# Fitting a minibinder to deoxycytidylate deaminase

The surface this binder covers on deoxycytidylate deaminase is mostly helical, with a short loop and a strand at one edge. It offers a broad hydrophobic patch, bordered by aromatic and charged side chains.

Target sequence: MKTLYIAGPMTGHPELNYPAFNEAADQLRRAGYQVLNPAEHEKPCENPEWEDWMKEALGAVLRADAIATLPRWTGSRGAIVELAVAGALGKPHGPIGYWIKRAQQIGAN

Starting binder, a 79-residue minibinder: MSALAKAAINYFIVEKDGAKSKELKKKTEKEFRKAFVEFLSGGDDDDDDDDDDAEEALKIINFKDLRIAFSILIKLLNQ

This is the structural model for those sequences.
């Protein structure tokens, strides 16, 4: 069972872009993946700074097998960092549709 | 350790070795950018617009953020 971390833009979007993260998580879970979804993560402390959130995110990236990217993740400060770390860890990446298609190809028995 | 990890560590070490020239810092940053582009473009799936994604990410990339993130990563790996 492959665990995917969802990377994408949050800050500066309506509702922190949570609907997009949650829909992607639902689609990936229905496809058979385990999903680490940042939109479901509670605050790491009372008044978190960027570094506090990044520590939690990188812990999740470490636990994940691969990264699933939302549209426009390349405009996100946090997502770019998460992808750079994932790359340093040798973890594959791809958009949500790639992972769904891959699961359909593997799980079609 | 991946090429991207090695490039990130070289950047972090060069910064700590504060006596090194600006030329060496620029070279290390260039090597990191190259490795990151290769990662984004050459992932397990070769989608149509990977080159555009890499170019967009390079416009936003912040090396101070990366230094913090890789410092966190090293600490997490040493736990």
């Amino acid at each position: 069972m492959k665990t995917l971390y969802i990377a994408g833009p949050m800050t500066g979007h309506p509702e922190l872009n949570y609907p997009a993260f949650n829909e992607a998580a639902d689609q990936l879970r229905r496809a058979g993946y385990q999903v680490l979804n940042p939109a479901e993560h509670e605050k790491p402390c009372e008044n978190p700074e960027w570094e506090d959130w990044m520590k939690e995110a990188l812990g999740a990236v470490l636990r994940a097998d691969a990264i699933a990217t939302l549209p426009r993740w390349t405009g996100s400060r946090g997502a770019i960092v998460e992808l750079a770390v994932a790359g340093a860890l040798g973890k594959p990446h791809g958009p949500i549709g790639y992972w769904i298609k891959r699961a359909q190809q593997i799980g079609a028995n | 350790m991946s090429a991207l990890a090695k490039a990130a560590i070289n950047y972090f070490i060069v910064e700590k070795d504060g006596a090194k020239s600006k030329e060496l810092k620029k070279k290390t940053e260039k090597e990191f950018r190259k490795a990151f582009v290769e990662f984004l473009s050459g992932g397990d799936d070769d989608d149509d617009d990977d080159d555009d994604d890499a170019e967009e990410a390079l416009k936003i990339i912040n090396f101070k953020d990366l230094r913090i993130a890789f410092s966190i990563l090293i600490k997490l790996l040493n736990q």

The binder's second helix lies near target Ile80, Ala84 and His93, while its fourth runs from target Trp50 across Leu58 to Val85. All structures and binding effects here are computed, not measured, however believable they seem. Each design makes replacements in the binder and is compared with the parent, the best design so far.

## 1. Position 36

What happens if we change phenylalanine 36 to isoleucine, in the second helix? Predicted affinity is about the same, so the parent stays. The ring rests against target Ile80 and Ala84, whereas isoleucine keeps only Ala84. Binder Leu40 picks up target Leu83, which may compensate.

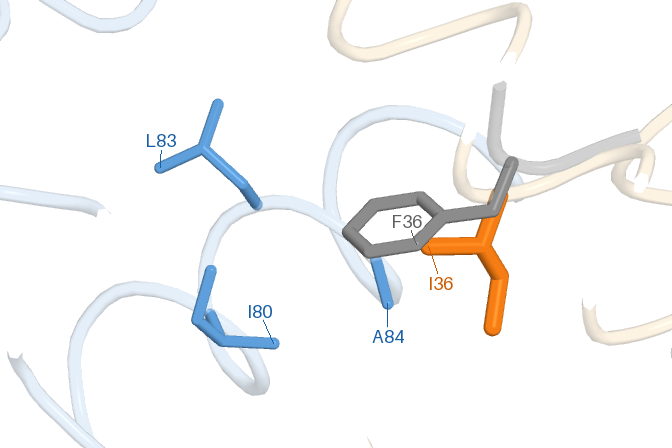
Phenylalanine 36 to isoleucine near target Ile80, Leu83 and Ala84, with the old side chain gray, the new one orange and target residues blue. In every panel, a dashed line is a polar contact in that particular model; the text counts only contacts that most of the models share.

## 2. Position 40

One turn along, how does leucine 40 to asparagine fare? The predicted effect is negative. Asparagine trades packing against target Trp73 for a hydrogen bond to target His93. Binder Phe39 loses its own bond to that histidine, and nearby packing thins. The new bond apparently cannot repay these losses.

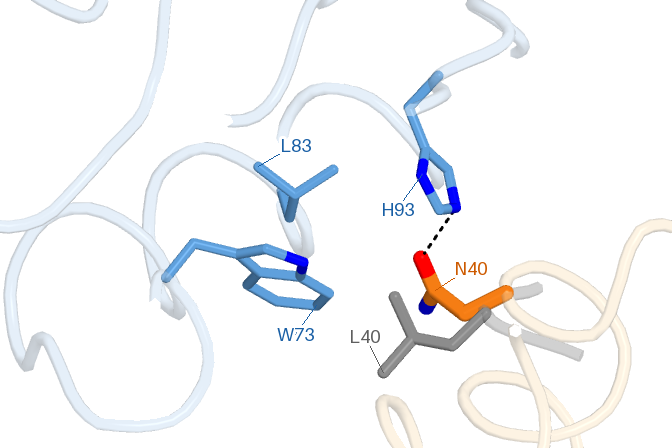
Leucine 40 to asparagine, with target Trp73, Leu83 and His93.

## 3. Position 36

And phenylalanine 36 to asparagine? This design is expected to be a much weaker binder. Asparagine leaves target Ile80 and only grazes Ala84, and binder Phe39 again loses its bond to target His93. Since isoleucine is tolerated, the problem is probably a small polar group where hydrophobic bulk belongs.

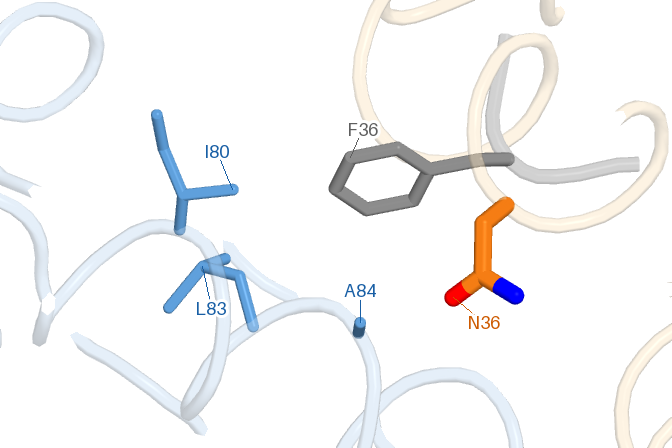
Phenylalanine 36 to asparagine, with target Ile80, Leu83 and Ala84.

## 4. Position 76

In the fourth helix, what comes of leucine 76 to valine? Predicted affinity hardly moves, and the parent stands. Valine still meets target Leu62 but no longer Leu58, and binder Ile72 loses target Met54. This end of the interface seems to tolerate looser packing.

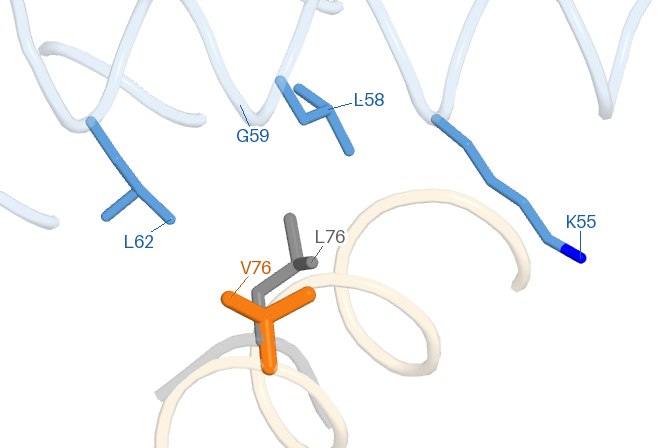
Leucine 76 to valine, with target Lys55, Leu58 and Leu62.

## 5. Position 32

What about phenylalanine 32 to asparagine, in the second helix? By the model, the design is far less likely to bind, and it has no reliable placement on the target. Phe32 only brushes target Ala84, so direct contact explains little. The ring may instead support the binder's own fold.

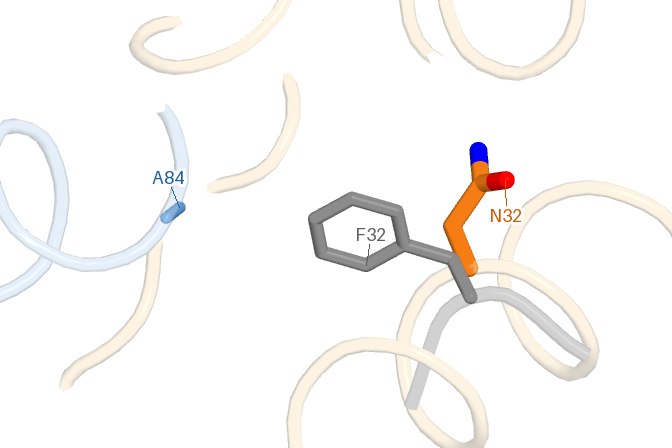
Phenylalanine 32 to asparagine, with target Ala84.

## 6. Position 13

Does isoleucine 13 to leucine, in the first helix, make a difference? Predicted affinity is higher, and this design becomes the parent. Neither residue has lasting contact with the target, so the interface offers no explanation. Leucine's greater preference for helices is one possibility.

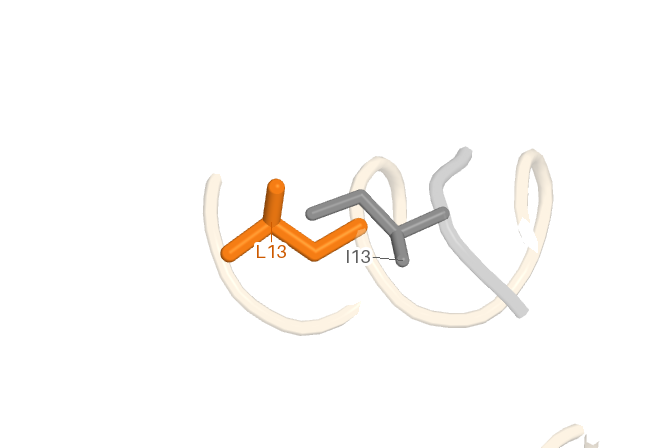
Isoleucine 13 to leucine, with no target residue close enough to draw.

## 7. Position 39

What follows from phenylalanine 39 to tyrosine, in the second helix? The predicted effect is positive, and Tyr39 is carried forward. The ring still sits against target Leu83, Gly87 and His93, and the backbone bond to His93 survives. Tyrosine adds a hydrogen bond to the backbone of target Lys91, plausibly gaining a polar anchor at no cost in packing.

Elsewhere, binder Ser2 bonds to the backbone of target Gly87, and binder Asp44 and Asp45 reach target Tyr98 and Pro95.

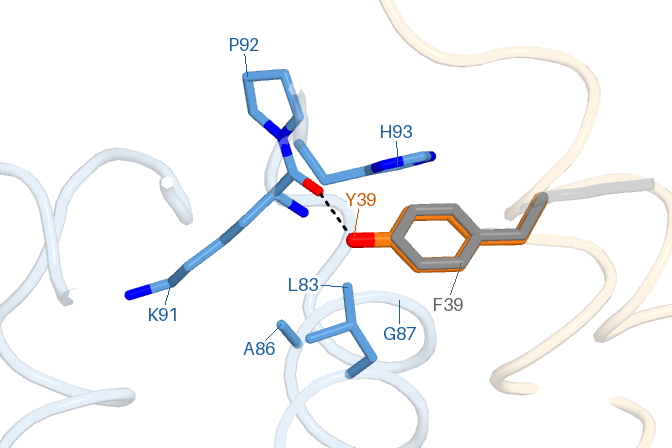
Phenylalanine 39 to tyrosine, with target Leu83, Gly87, Lys91 and His93.

## 8. Position 36

Now consider phenylalanine 36 to tyrosine: what would you expect? The predicted effect is neutral, and the replacement is not kept. Tyrosine retains target Ile80, Leu83 and Ala84 and bonds to the Ile80 backbone. However, binder Ser2 and Asp45 lose their contacts, perhaps cancelling any gain.

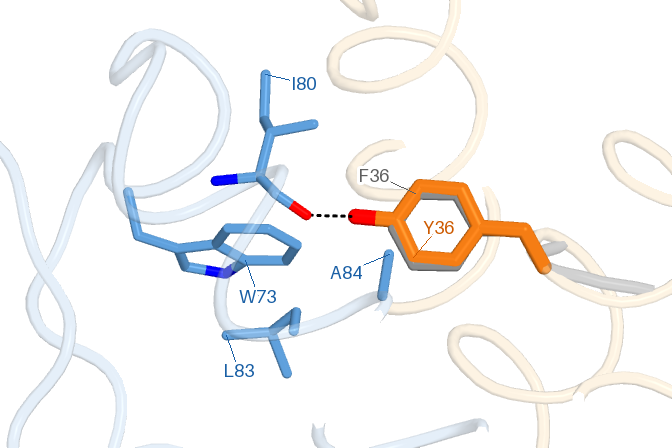
Phenylalanine 36 to tyrosine, with target Ile80, Leu83 and Ala84.

## 9. Positions 36, 40, 65 and 68

Suppose we combine phenylalanine 36 to leucine, leucine 40 to proline, aspartate 65 to serine and isoleucine 68 to valine: what then? Predicted affinity is far lower, and no dependable complex emerges. Proline could distort the second helix, and serine cannot reproduce Asp65's salt bridge with target Arg77. Leucine and valine offer less bulk to target Ile80 and Trp50, respectively. We cannot single out a cause.

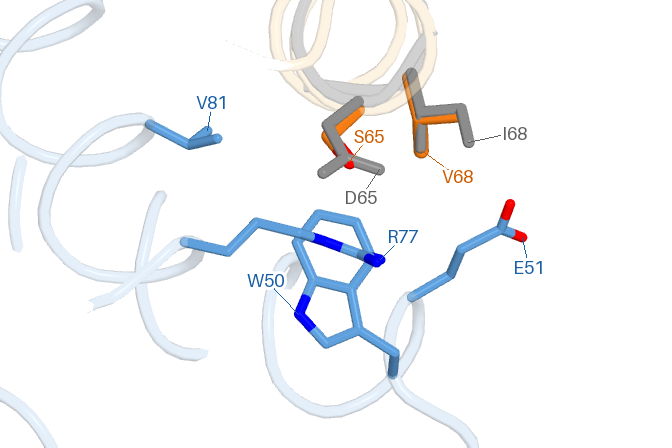
Aspartate 65 to serine and isoleucine 68 to valine, with target Trp50, Glu51 and Arg77.

## 10. Position 44

In the loop after the second helix, what does aspartate 44 to glutamate do? The design is about as likely to bind, by the model, and is set aside. Glutamate keeps the backbone bond to target His93 and the contact with Tyr98. It adds packing with target Pro92, His93 and Trp99 and a hydrogen bond to Tyr98, while binder Ser2 loses its bond. Extra contacts from a probably flexible loop may count for little.

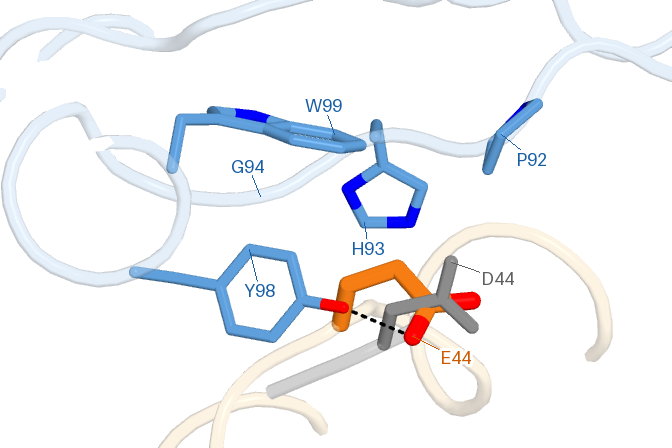
Aspartate 44 to glutamate, with target Pro92, His93, Tyr98 and Trp99.

## 11. Position 69

How does the fourth helix respond to alanine 69 to arginine? The predicted effect is strongly negative, with no trustworthy bound arrangement. Alanine lightly touches target Met54, Leu58, Val81 and Val85. A long, charged side chain probably finds neither room nor a polar partner among them.

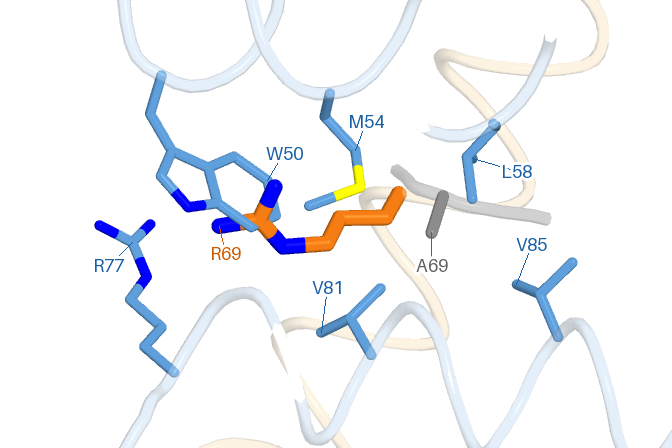
Alanine 69 to arginine, laid onto the parent's pose, with target Met54, Leu58, Val81 and Val85.

## 12. Positions 40, 44, 56 and 57

What if leucine 40 to methionine and aspartate 44 to tyrosine join glutamate 56 to threonine and alanine 57 to phenylalanine, both in the third helix? We get a design expected to be a weaker binder. Positions 40 and 44 lose their backbone bonds to target His93, Met40 gives up target Leu83, and Thr56 drops the hydrogen bond to target Thr74. Phe57 adds packing on Thr74, apparently too little, though the individual effects are unresolved.

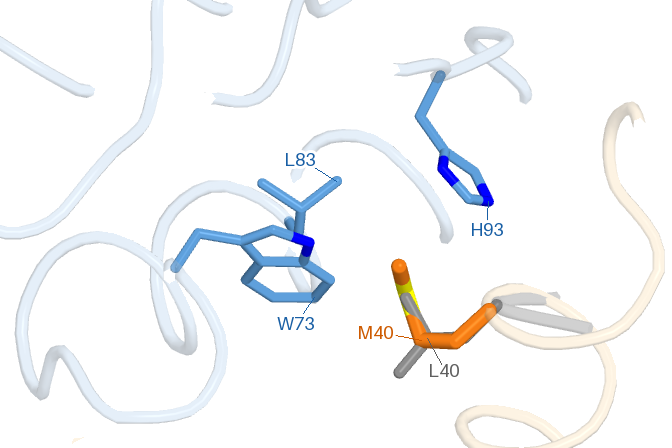
Leucine 40 to methionine, with target Trp73, Leu83 and His93.

## 13. Positions 4, 5, 45 and 72

Where do leucine 4 to histidine, alanine 5 to serine, aspartate 45 to serine and isoleucine 72 to methionine lead? Predicted affinity is much lower. In the first helix, His4 and Ser5 both bond to the backbone of target Ala88, and in the fourth, Met72 adds target Glu51. Meanwhile Ser45 leaves target Pro95, and binder Ile68 leaves target Trp50. These contacts do not readily explain so large a drop, although burying polar groups may contribute.

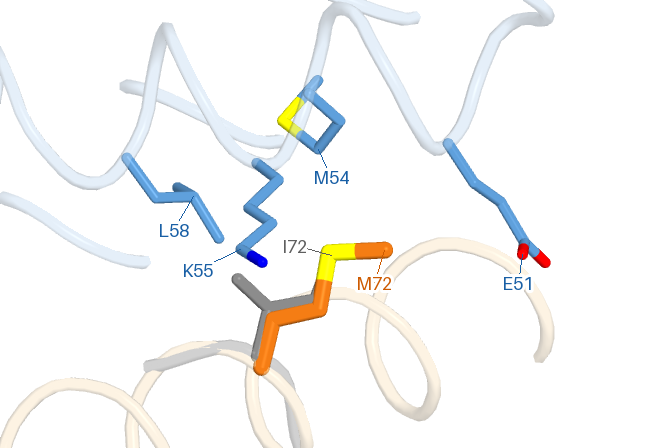
Isoleucine 72 to methionine, with target Glu51, Met54, Lys55 and Leu58.

## 14. Positions 5, 15, 44 and 60

How about alanine 5 to glycine, glutamate 15 to valine, aspartate 44 to glutamate and isoleucine 60 to asparagine? Predicted affinity is essentially unchanged, so we keep the parent. Glu44 repeats its extra contacts, and Asn60, in the third helix, bonds to the backbone of target Thr74. Against that, Gly5 scarcely reaches target Ala88, binder Glu56 loses its bond to Thr74, and binder Ala57 and Ile61 leave target Ile80. Position 15 stays off the interface. Gains and losses may balance.

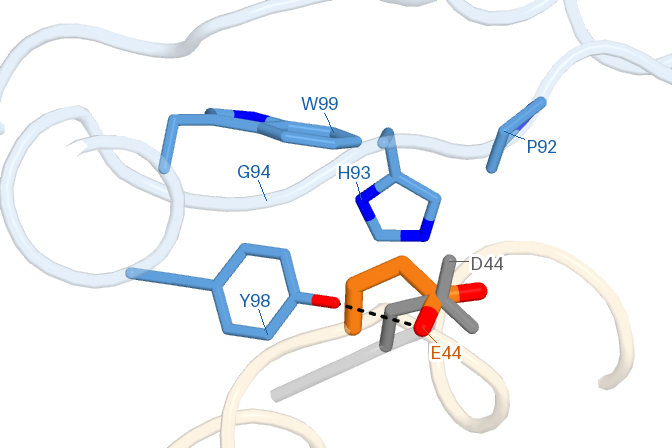
Aspartate 44 to glutamate, with target Pro92, His93, Tyr98 and Trp99.

## 15. Position 70

In the fourth helix, what is the result of phenylalanine 70 to leucine? The design is less likely to bind, by the model. The ring covers target Val85 and Ala88, but leucine holds neither, and binder Leu66 loses target Val81. Hydrophobicity alone seems insufficient without the ring's reach.

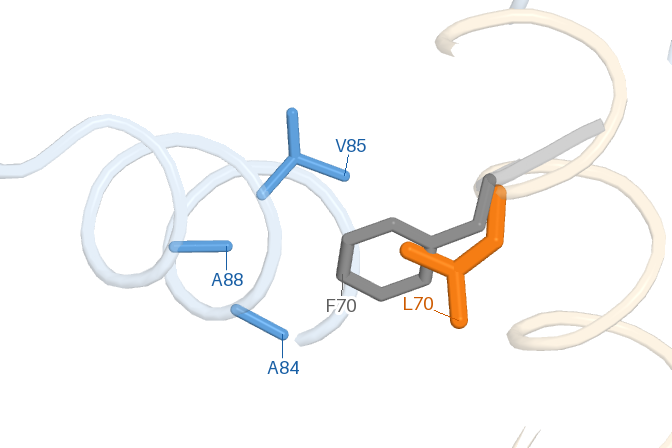
Phenylalanine 70 to leucine, with target Ala84, Val85 and Ala88.

## 16. Position 70

And phenylalanine 70 to arginine? Here predicted affinity is far lower. Arginine also fails to settle on the target. Binder Leu66 again loses target Val81, and binder Leu73 shifts from target Leu89 to Leu58. Placing a charge beside a nonpolar surface probably compounds the loss of the ring.

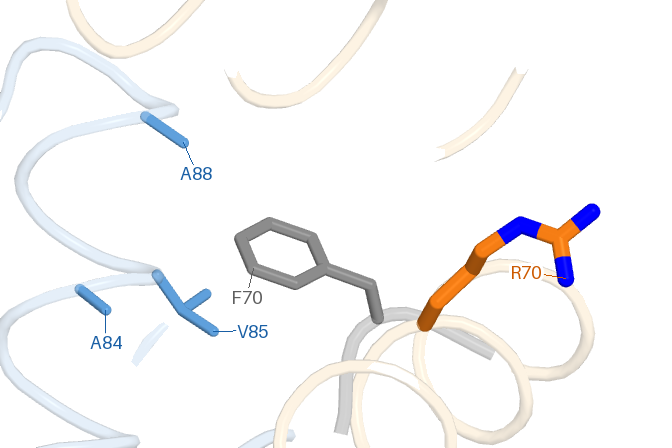
Phenylalanine 70 to arginine, with target Ala84, Val85 and Ala88.

## 17. Positions 36, 50, 60 and 63

What do phenylalanine 36 to tyrosine, aspartate 50 to valine, isoleucine 60 to asparagine and phenylalanine 63 to methionine do together? The result is expected to be a stronger binder, and all four enter the new parent. Tyr36 keeps its packing and bonds to the backbone of target Ile80. Asn60 exchanges packing on target Gly75 and Ile80 for a bond to the Thr74 backbone, and binder Ala57 gains Thr74. Binder Ser2, Asp44 and Asp45 shed contacts.

Binder positions 50 and 63 have no steady contact with the target. Tyr36 alone and Asn60 in other company bring no predicted gain, so credit belongs to the set.

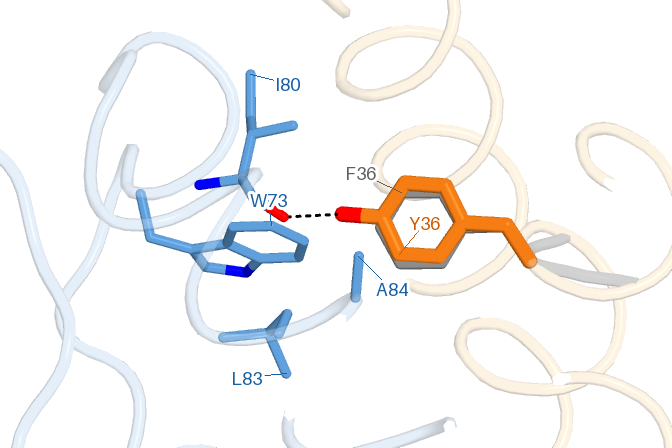
Phenylalanine 36 to tyrosine, with target Trp73, Ile80, Leu83 and Ala84.

## 18. Positions 5, 32, 66 and 70

What should we expect from alanine 5 to leucine, phenylalanine 32 to tyrosine, leucine 66 to glutamine and phenylalanine 70 to tyrosine? The predicted effect is about neutral, and the parent remains. Leu5 keeps target Ala88, and Tyr32 still only skims target Ala84. Gln66 loosens the hold on target Val81, while Tyr70 trades target Val85 for a bond to the Ala84 backbone. Retaining rings at 32 and 70 may be why the set is tolerated.

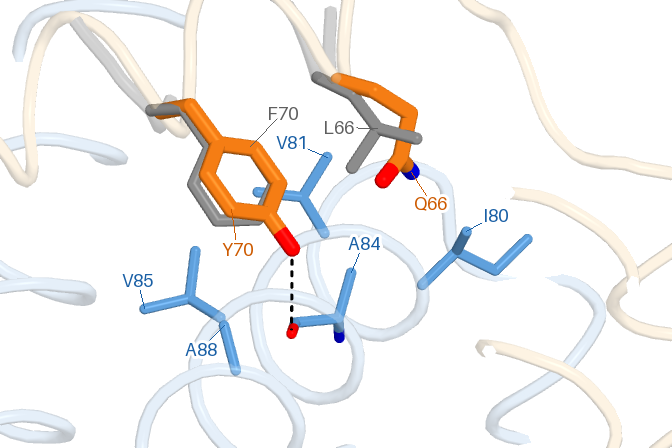
Phenylalanine 70 to tyrosine and leucine 66 to glutamine, with target Val81, Ala84, Val85 and Ala88.

## What this target wants

Design 17 is the best overall, with far higher predicted affinity than the start and a confidently modelled interface. It carries Leu13, Tyr36, Tyr39, Val50, Asn60 and Met63.

Its sequence: MSALAKAAINYFLVEKDGAKSKELKKKTEKEFRKAYVEYLSGGDDDDDDVDDDAEEALKNINMKDLRIAFSILIKLLNQ

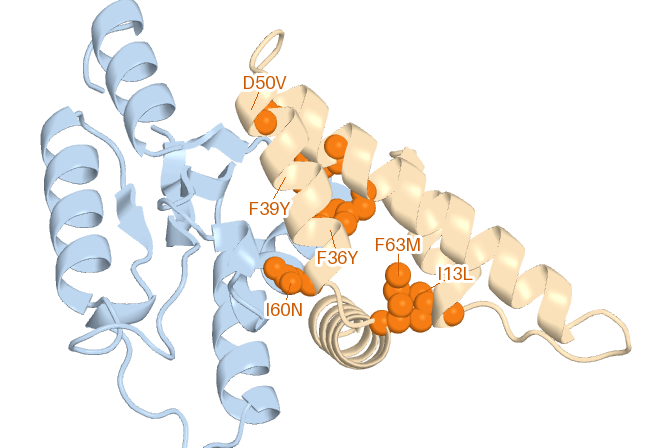
The whole final complex, with the target pale blue, the binder pale orange and side chains that differ from the start as orange spheres.

The predictions favor hydrophobic coverage of the target helix running from Trp73 to Leu89. On the binder, that means a ring or a bulky nonpolar side chain at 36, leucine at 40 and an aromatic ring at 70. Tyrosine suits 39, where it both packs and bonds to the target backbone. Position 69 appears to need a small residue, and position 32 a ring, perhaps for the fold.

The best model also uses binder Asn60 against target Thr74, binder Asp65 against target Arg77, and nonpolar binder residues at 72, 73, 76 and 77 along the target's hydrophobic patch, though most are not tested singly. The predictions disfavor asparagine at 32, 36 or 40, arginine at 69 or 70, and leucine at 70. They favor an added hydrogen bond most clearly when the packing around it survives.